Researcher: The surface in question is a group of helices and a neighbouring loop on a TetR-family transcriptional regulator from Hyphomicrobiales. Part of it is dense with acidic and basic side chains, and part is a smoother stretch rich in alanine. An antibody Fv covers both.
The target chain reads: MGRHSLRERFIESGVMTLHQRGFFGVGVREICAEANAPQGSFINHFGSKEAFAVAVLDRYFERTEAIIAATLGDDTRTAMDRLTAYFDVITDALAGAGWRHGCMISNMSLEAAEHSDLIRGRLEQIFASLTQHFSAGIRAAQAAGSVRADLDPDELADVLLSSWHGAMLRMKVERSSKAIDRFKRVMLSTLLIPPASEPAPNPGHA
The starting heavy-chain and light-chain variable domains, the first template, read: VH: EVQLQQSGPELVKPGASVKMSCKASGYTFTSNYINWVKQSHGKSLEWIGRIDPENGNTFYNQKFKGKATLTVDKSSRTAHMELRSLTSADSALYFCVRIKLKGRNYEDYWGQGTTVTVSS VL: DILLTQSPAILSVSPGERVSFSCRASQSILPLLHWYQQRTNGSPRLVIKYARRLESGIPSRFSGSGSGTDFTLSINSVESEDIADYYCQQVLEYPWTFGGGTKLEIK

Backbone model:
């Protein structure tokens, strides 16, 4: 009768608890307590903790997709500004959280990918989606001349995202913006920028 | 062309139930959530919930849990909302809304609304 | 639930004037805010999405700004066809919520 409502309470509770404590840091008993739900109902809804984690990842990724739409999808900005806005929006959220917890996608990748083919498979799909979005953004910026056009946009997207997730990993340890600031300065302000143009011809040797 | 055609006005007595429909055309019915929104007499809009037409999974605003029931019929490409135990507070205009989020694009399509009037 | 407070309740302006609608969120919603226009007897119509993005088919006299908790919808030269109720909506988290609306009137 309220089966879908209870499932959604589990997922909503899971987004918070798995983000803060990780997959192995919280047990099914605790998940049920947080959702104010009977322990027997968890297995009926999800079948396993792994399937629950996938549902939670999907819910977390919905918010990421909304941010992508608000930034990478904002055609009132220049192509380079769209890329920058994505990182700036997330940085503001990380600052508001005191430079803690980071990104559930990368946290789950480090923690659970070796222990669950189900979780690994979903993460692979999520990373592919992120790469596609960033590759499209980089292509637009290459066409506009604001990002270097001599490198493959898919490879640039992968490296950019890997560097970003690595910066958030450092941020969690350091409890500061330093790694995030370094990522923005080095990746966005130098490495993506087109290389210097060829020297102009000397005006005196015609 | 995308269209959401909602059923006509309902005049009902307190304590009764009402079931309204939202027929979709012009797109793949199972590809997007159908959301429902209540608009009380010229006032603020309230999100009731959503349903995934592919599998029937629902997610409700807690305020409407037990009041509203969302269902779909894939074969007729129709979403339904049932309101039960009607009171005068349920008199409102009810919209179905198809929301399409594809990559960076956000689009919505609103039905024309179904008016429910609860009177003794 | 995230509360959205719109002010004022009614805006009365002359044709050609600039008008601004205010929406304040009870907590940060990033730029995840939509603006809707609803004419008498009509369905809500998306005007601005994600705080700043103008919806296709909406006149360029409409614009949006803000992030975090304070958001503004502006019309830089009001026309008679803009007479409507205007609503903001947050899409950061469920339940999605709407502001109470601001009615635009032309003197």
């Amino acid at each position: 009768m309220g089966r879908h409502s209870l499932r959604e309470r589990f997922i909503e509770s899971g987004v918070m608890t798995l983000h803060q404590r990780g997959f192995f840091g919280v047990g099914v008993r605790e998940i049920c307590a947080e959702a104010n739900a009977p322990q027997g109902s968890f297995i009926n809804h999800f079948g396993s903790k792994e399937a629950f984690a996938v549902a939670v990842l999907d819910r977390y990724f919905e918010r990421t997709e909304a941010i992508i739409a608000a930034t990478l999808g904002d055609d009132t900005r220049t192509a380079m500004d769209r890329l920058t806005a994505y990182f700036d929006v997330i940085t503001d959220a990380l600052a508001g959280a005191g430079w803690r917890h980071g990104c559930m996608i990368s946290n789950m990748s480090l923690e659970a990918a070796e222990h669950s083919d189900l979780i690994r498979g979903r993460l692979e799909q999520i990373f592919a989606s992120l790469t596609q979005h960033f590759s499209a953004g980089i292509r637009a910026a290459q066409a506009a001349g604001s990002v270097r056009a001599d490198l493959d946009p898919d490879e640039l997207a992968d490296v950019l995202l890997s560097s970003w997730h690595g910066a958030m990993l450092r941020m969690k340890v350091e409890r500061s913006s330093k790694a995030i600031d370094r990522f923005k300065r080095v990746m966005l302000s130098t490495l993506l920028i087109p290389p210097a143009s060829e020297p102009a011809p000397n005006p005196g040797h015609a | 062309e995308v269209q959401l055609q909602q059923s006509g006005p309902e005049l009902v007595k307190p304590g009764a139930s009402v079931k309204m429909s939202c027929k979709a055309s012009g797109y793949t019915f199972t590809s997007n959530y159908i959301n429902w929104v209540k608009q009380s007499h010229g006032k603020s809009l309230e999100w009731i919930g959503r349903i995934d037409p592919e599998n029937g999974n629902t997610f409700y605003n807690q305020k409407f849990k037990g009041k509203a029931t969302l269902t779909v019929d894939k074969s007729s490409r129709t979403a339904h909302m049932e309101l039960r135990s009607l009171t005068s507070a349920d008199s409102a205009l009810y919209f179905c809304v198809r929301i399409k989020l594809k990559g960076r694009n956000y689009e919505d399509y609103w039905g024309q609304g179904t008016t429910v009037t609860v009177s003794s | 639930d995230i509360l959205l407070t719109q002010s004022p309740a009614i805006l009365s302006v002359s044709p050609g004037e600039r008008v601004s609608f205010s929406c304040r969120a009870s907590q940060s919603i990033l730029p995840l805010l939509h603006w809707y226009q609803q004419r008498t007897n009509g369905s809500p119509r998306l005007v601005i999405k994600y705080a700043r993005r103008l919806e296709s088919g909406i006149p360029s006299r409409f614009s949006g700004s803000g992030s975090g908790t304070d958001f503004t919808l502006s019309i830089n030269s009001v026309e008679s066809e803009d007479i409507a109720d205007y609503y903001c909506q947050q899409v950061l988290e469920y339940p999605w919520t709407f502001g109470g609306g601001t009615k635009l009137e032309i003197k």
How does the Fv sit there?

Modeller: Residues are numbered sequentially along each chain as shown. The heavy-chain leans on the charged part: its R50 forms a salt bridge with the target's E62 while lying close to the like-charged R59, its F59 rests on E8 and E12, and its R104 reaches L72, G73 and H133. The light-chain covers the smoother part, with L30 against V89 and A93, and Y50 against A69 and A70. Its R52 and R53 reach the loop around D74. The structures are computed, and every effect on binding is read from how a structure prediction model scores the interface, so nothing here is measured and real binding remains unknown.

Researcher: Take light-chain R53Y first, in CDR-L2. The arginine's side chain hydrogen-bonds to the backbone of the target's A69 and G73 and lies along G73 and D74. What does tyrosine do?

Modeller: The mutant is expected to be a weaker binder than the template, which stays as it is. Y53 has no reliably modelled position. A likely reason is that tyrosine lacks the long, charged group that makes those hydrogen bonds.

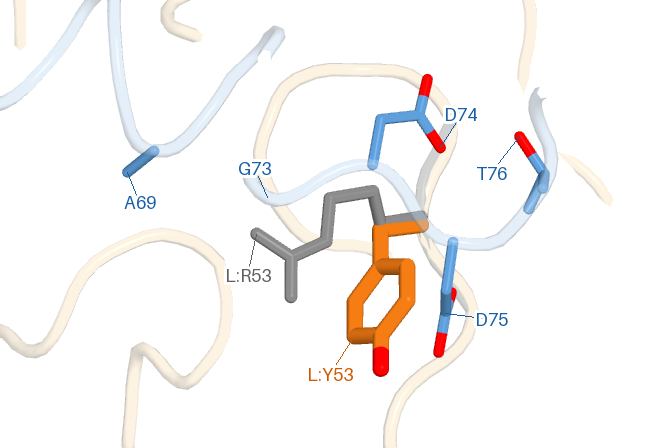
Light-chain R53Y laid onto the earlier design's pose, with the old side chain in gray, the new one in orange and the target's A69, G73, D74, D75 and T76 in blue. Dashes in these pictures mark polar contacts in a single prediction; the description keeps to bonds found in a majority of the models.

Researcher: Next is heavy-chain R104G, in CDR-H3. What does that arginine hold?

Modeller: It lies over the target's L72 and G73 and hydrogen-bonds to the backbone of H133. With glycine there, the mutant scores below the template, which is kept. The model gives G104 no dependable placement. Glycine has no side chain, so it presumably cannot replace either the coverage or the hydrogen bond.

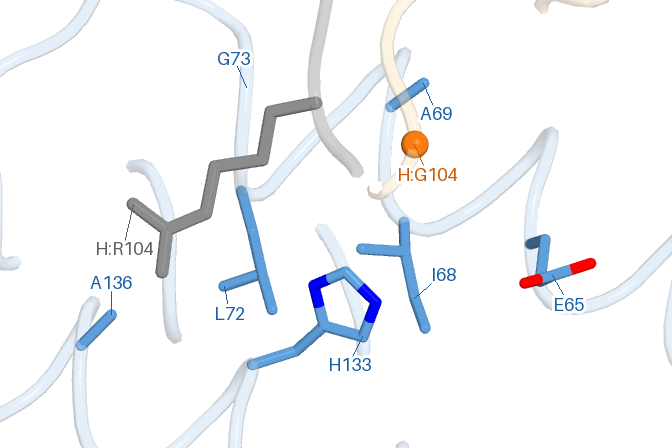
Heavy-chain R104G, with the target's E65, I68, A69, L72, G73, H133 and A136.

Researcher: Then heavy-chain Y33H, in CDR-H1. The tyrosine only grazes the target's E62. How does histidine compare?

Modeller: By the model, this mutant is much more likely to bind than the template, and it becomes the new template. Yet H33 makes no lasting contact with the target. The contacts don't explain a gain of that size, so the cause stays open.

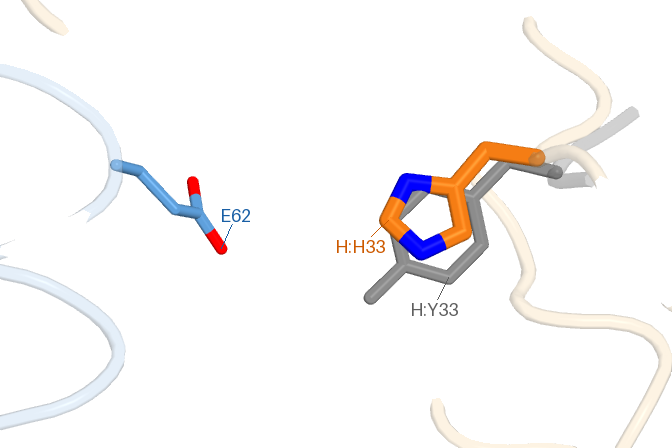
Heavy-chain Y33H, with the target's E62.

Researcher: On that template, consider light-chain Y50L in CDR-L2. Y50 sits against the target's A69 and A70, and leucine is also hydrophobic.

Modeller: The leucine mutant comes out far behind in the prediction, so the template holds. L50 is not placed with any confidence. Leucine keeps the greasy character but loses the broad aromatic ring and its hydroxyl, which suggests that hydrophobicity alone is not enough over these alanines.

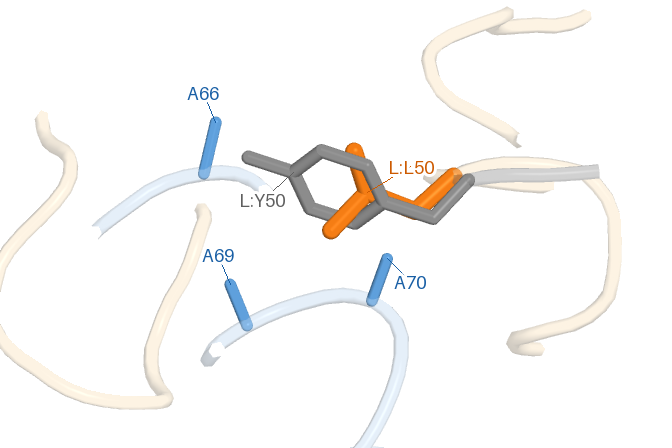
Light-chain Y50L, with the target's A66, A69 and A70.

Researcher: Heavy-chain F59H, in CDR-H2, swaps one ring for another. What is F59 touching now?

Modeller: It rests on the target's E8, E12 and R59. The histidine mutant is predicted to bind less well than the template, which is retained. H59 does gain a hydrogen bond to E8 and still lies against it, but its contacts with E12 and R59 are gone. The smaller, more polar ring probably covers less of the surface, and the new hydrogen bond does not seem to make up for that.

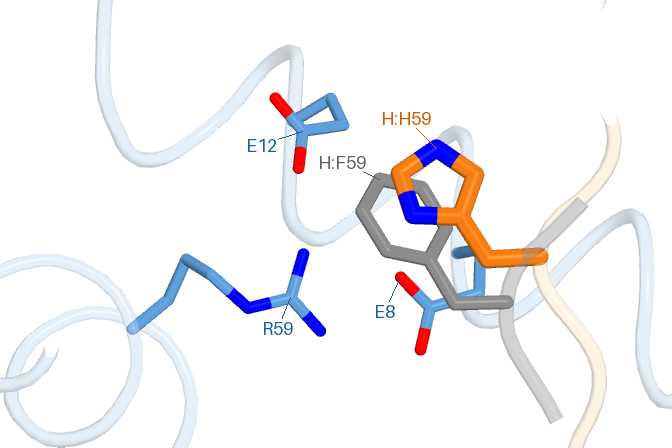
Heavy-chain F59H, with the target's E8, E12 and R59.

Researcher: Light-chain L30V, in CDR-L1, is a modest change on paper. L30 nestles among the target's I67, V89 and A93.

Modeller: Modest on paper, but the mutant scores far below the template, and nothing is carried forward. V30 has no trustworthy pose. Valine is just as hydrophobic in kind, so the difference may lie in its shape: it is shorter and branches right beside the backbone.

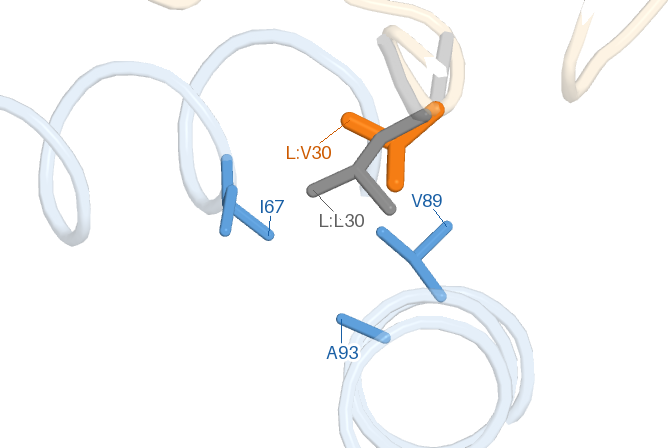
Light-chain L30V, with the target's I67, V89 and A93.

Researcher: Light-chain R53Y can be asked again, now that the template carries heavy-chain Y33H. The arginine's contacts with the target's A69, G73 and D74 are the same as before.

Modeller: On this template the mutant is expected to be a much weaker binder, a larger drop than on the starting design. The template stands. Y53 again lacks a confident position, and the same inference applies: tyrosine cannot supply arginine's charged, hydrogen-bonding end.

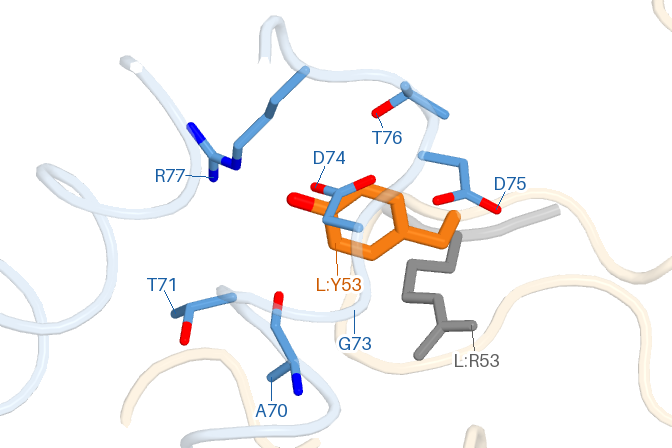
Light-chain R53Y laid onto the earlier design's pose, with the target's A70, T71, G73, D74, D75, T76 and R77.

Researcher: What about light-chain L30I? Isoleucine has the same number of atoms as the leucine that touches the target's I67, V89 and A93.

Modeller: It too falls far behind the template in the prediction, and the template is unchanged. The model cannot settle I30 either. Since isoleucine matches leucine in size, bulk alone can't be the issue. Like valine, it branches next to the backbone, so side-chain shape is the better guess.

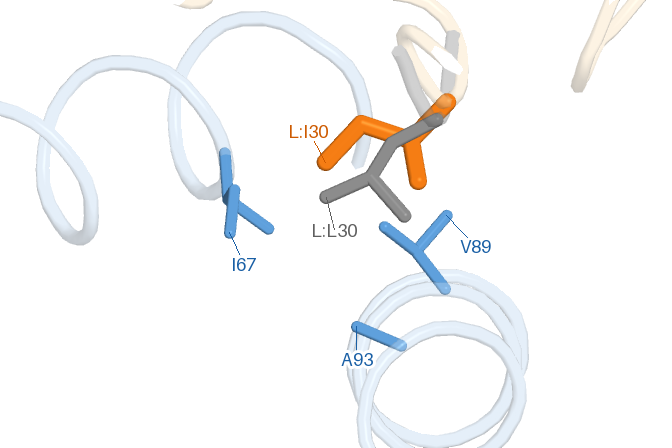
Light-chain L30I, with the target's I67, V89 and A93.

Researcher: Back to the heavy-chain, with R104A. In this template R104 hydrogen-bonds to the backbone of the target's L72 and H133 and covers L72 and G73.

Modeller: The alanine mutant is far less likely to bind, by the model, and the template remains. A104 has only faint contact with I68, A69 and H133. Light-chain P31 picks up a contact with A70, which evidently does not compensate. As with glycine, the short residue loses arginine's reach and its hydrogen bonds.

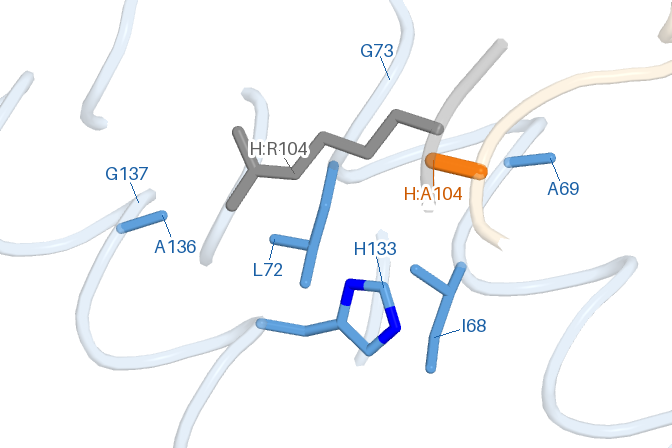
Heavy-chain R104A, with the target's I68, A69, L72, G73, H133, A136 and G137.

Researcher: Light-chain Y94K, in CDR-L3, puts a positive charge near the target's E12 and E62, which Y94 touches only lightly. Does the charge matter?

Modeller: Not in the way simple attraction would suggest: the mutant ranks far below the template, which is kept. K94 is not confidently placed, so no salt bridge can be claimed. Losing the aromatic ring is one plausible cost, and the target's basic R59 lies close by as well.

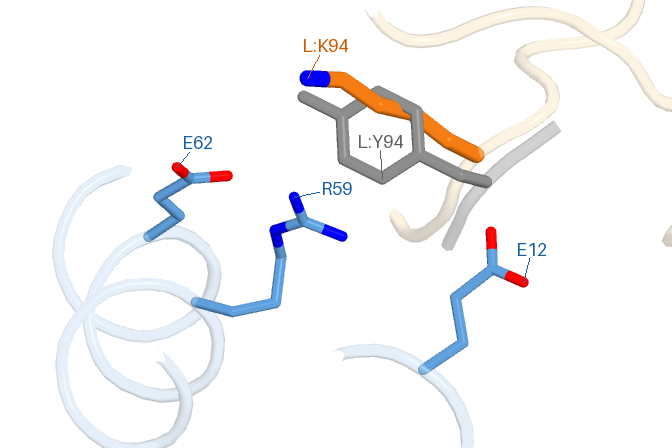
Light-chain Y94K, with the target's E12, R59 and E62.

Researcher: In the same loop, light-chain L92F replaces a leucine that lies against the target's R63. What follows?

Modeller: The phenylalanine mutant comes out ahead of the template in the prediction and takes its place. F92 still lies against R63, and its backbone now also hydrogen-bonds to that residue. An aromatic ring generally sits well beside a positively charged arginine, which may be part of the gain.

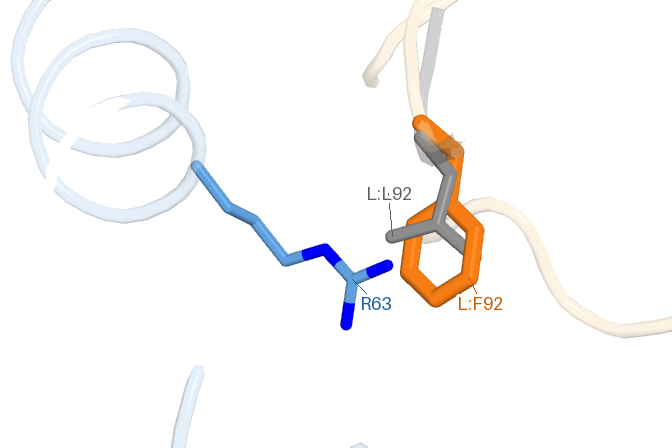
Light-chain L92F, with the target's R63.

Researcher: With both mutations in the template, look at heavy-chain G103N in CDR-H3. G103 has only slight contact with the target's H133.

Modeller: This mutant scores above the template and becomes the next one. N103 itself touches H133 no more than glycine does. The visible change is in its neighbour, heavy-chain R104, which now reaches I68 and A69 and hydrogen-bonds to H133's side chain, while giving up its hydrogen bonds to the backbone of L72 and H133. The benefit may therefore be indirect, though the contacts don't prove it.

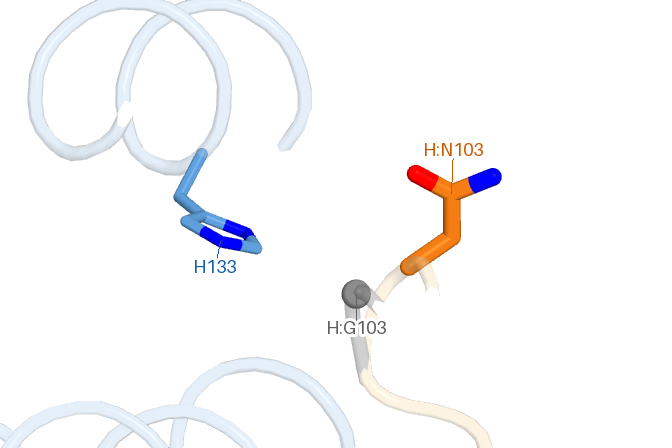
Heavy-chain G103N, with the target's H133.

Researcher: Heavy-chain I99E, also in CDR-H3, exchanges a hydrophobic residue for an acidic one. Does I99 meet the target at all?

Modeller: It has no lasting contact there. The mutant is predicted to bind about as well as the template, which is left alone. E99 makes no steady contact either, so its charge probably sits too far from the target to count.

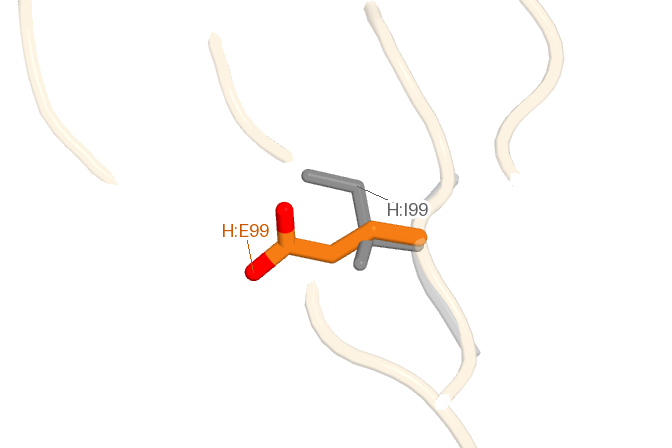
Heavy-chain I99E, with no target residue close enough to be drawn.

Researcher: Light-chain R52Y, in CDR-L2, removes an arginine that forms a salt bridge with the target's D74, hydrogen-bonds to T76 and lies against R77 despite the like charge.

Modeller: The tyrosine mutant is expected to be a far weaker binder than the template, so the template stays. Y52 has no firm pose. Being uncharged, tyrosine cannot form the salt bridge to D74, and that loss probably outweighs any relief from the crowding with R77.

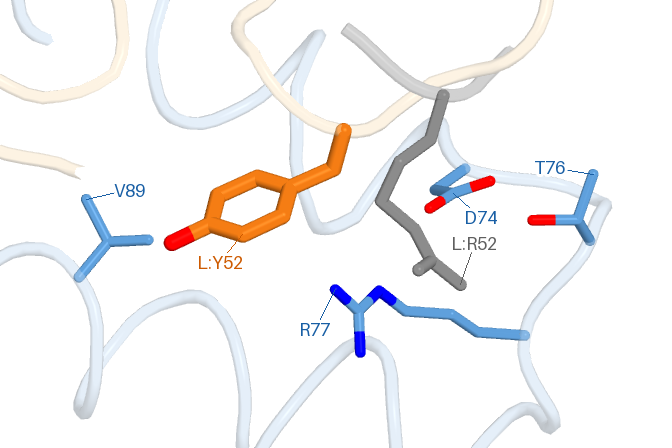
Light-chain R52Y, with the target's D74, T76, R77 and V89.

Researcher: Position 94 of the light-chain comes up again with Y94T. In this template Y94 lies on the target's R59 and hydrogen-bonds to E62. Can threonine stand in?

Modeller: Threonine leaves the mutant behind the template in the prediction, and the template is retained. T94 makes only slight contact with E12. It keeps a hydroxyl but not the ring, so it is likely too small to cover R59. Loss of the ring fits the lysine result too.

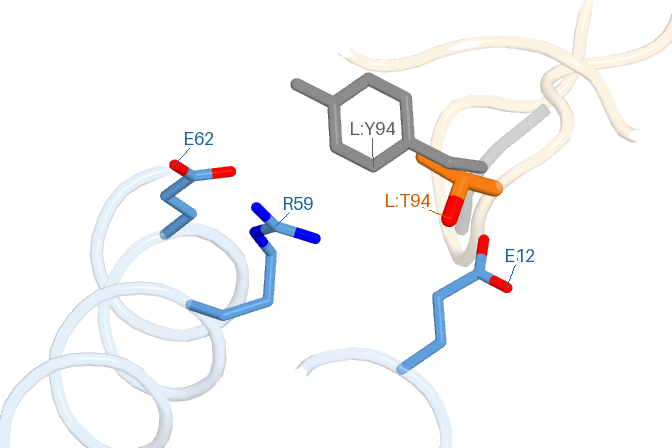
Light-chain Y94T, with the target's E12, R59 and E62.

Researcher: And light-chain W96R, in CDR-L3? W96 has no steady contact with the target.

Modeller: The mutant is level with the template, by the model, and is not carried forward. R96 finds no steady contact of its own. Neighbouring Y94 loses its hydrogen bond to E62, but that has no clear effect on the predicted outcome.

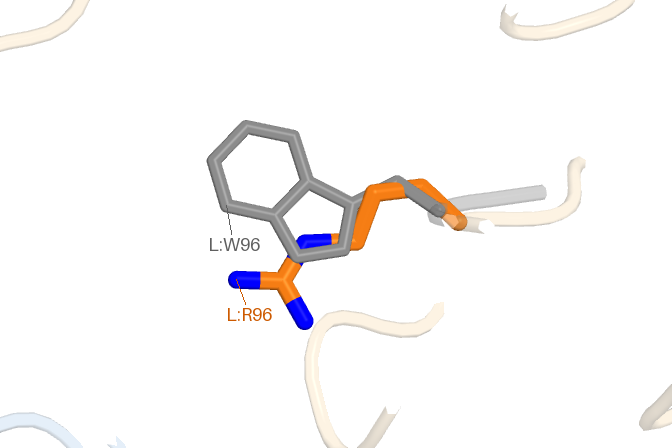
Light-chain W96R, with no target residue close enough to be drawn.

Researcher: Which design stands at the end?

Modeller: The template with heavy-chain Y33H+G103N and light-chain L92F is the best overall, and it is predicted to be a far stronger binder than the starting design.
Its heavy-chain and light-chain read: VH: EVQLQQSGPELVKPGASVKMSCKASGYTFTSNHINWVKQSHGKSLEWIGRIDPENGNTFYNQKFKGKATLTVDKSSRTAHMELRSLTSADSALYFCVRIKLKNRNYEDYWGQGTTVTVSS VL: DILLTQSPAILSVSPGERVSFSCRASQSILPLLHWYQQRTNGSPRLVIKYARRLESGIPSRFSGSGSGTDFTLSINSVESEDIADYYCQQVFEYPWTFGGGTKLEIK

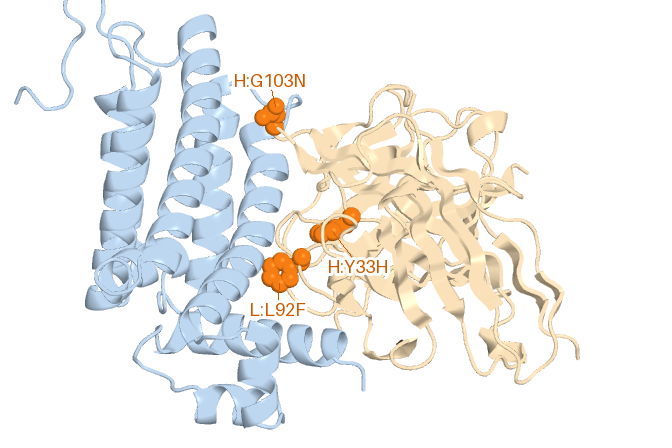
The whole final complex, with the target in pale blue, the binder in pale orange and the side chains that differ from the start as orange spheres.

Researcher: What does this target want from a binder, then?

Modeller: The predictions favor long, basic side chains where the target offers backbone hydrogen bonds or an acidic partner. Heavy-chain R104 is one: both glycine and alanine lose there. Light-chain R53 is another, with tyrosine losing on two templates, and light-chain R52, which pairs with D74, is a third.

Over the alanine-rich helices, they favor a close fit rather than mere greasiness. Light-chain position 30 wants leucine, not valine or isoleucine, and position 50 wants tyrosine over leucine. Around the charged patch, aromatic rings do well: heavy-chain F59 over histidine, light-chain Y94 over lysine or threonine, and light-chain F92 over leucine beside R63.

Two lessons are less certain. Heavy-chain H33 brings the large gain without a contact to explain it, and N103 may act through R104. Heavy-chain position 99 and light-chain position 96, which don't steadily touch the target, tolerate the one mutation tried at each.

What the predictions advise against is trimming the arginines, swapping the rings for small or polar groups, and adding a positive charge at light-chain position 94 just because acids are near.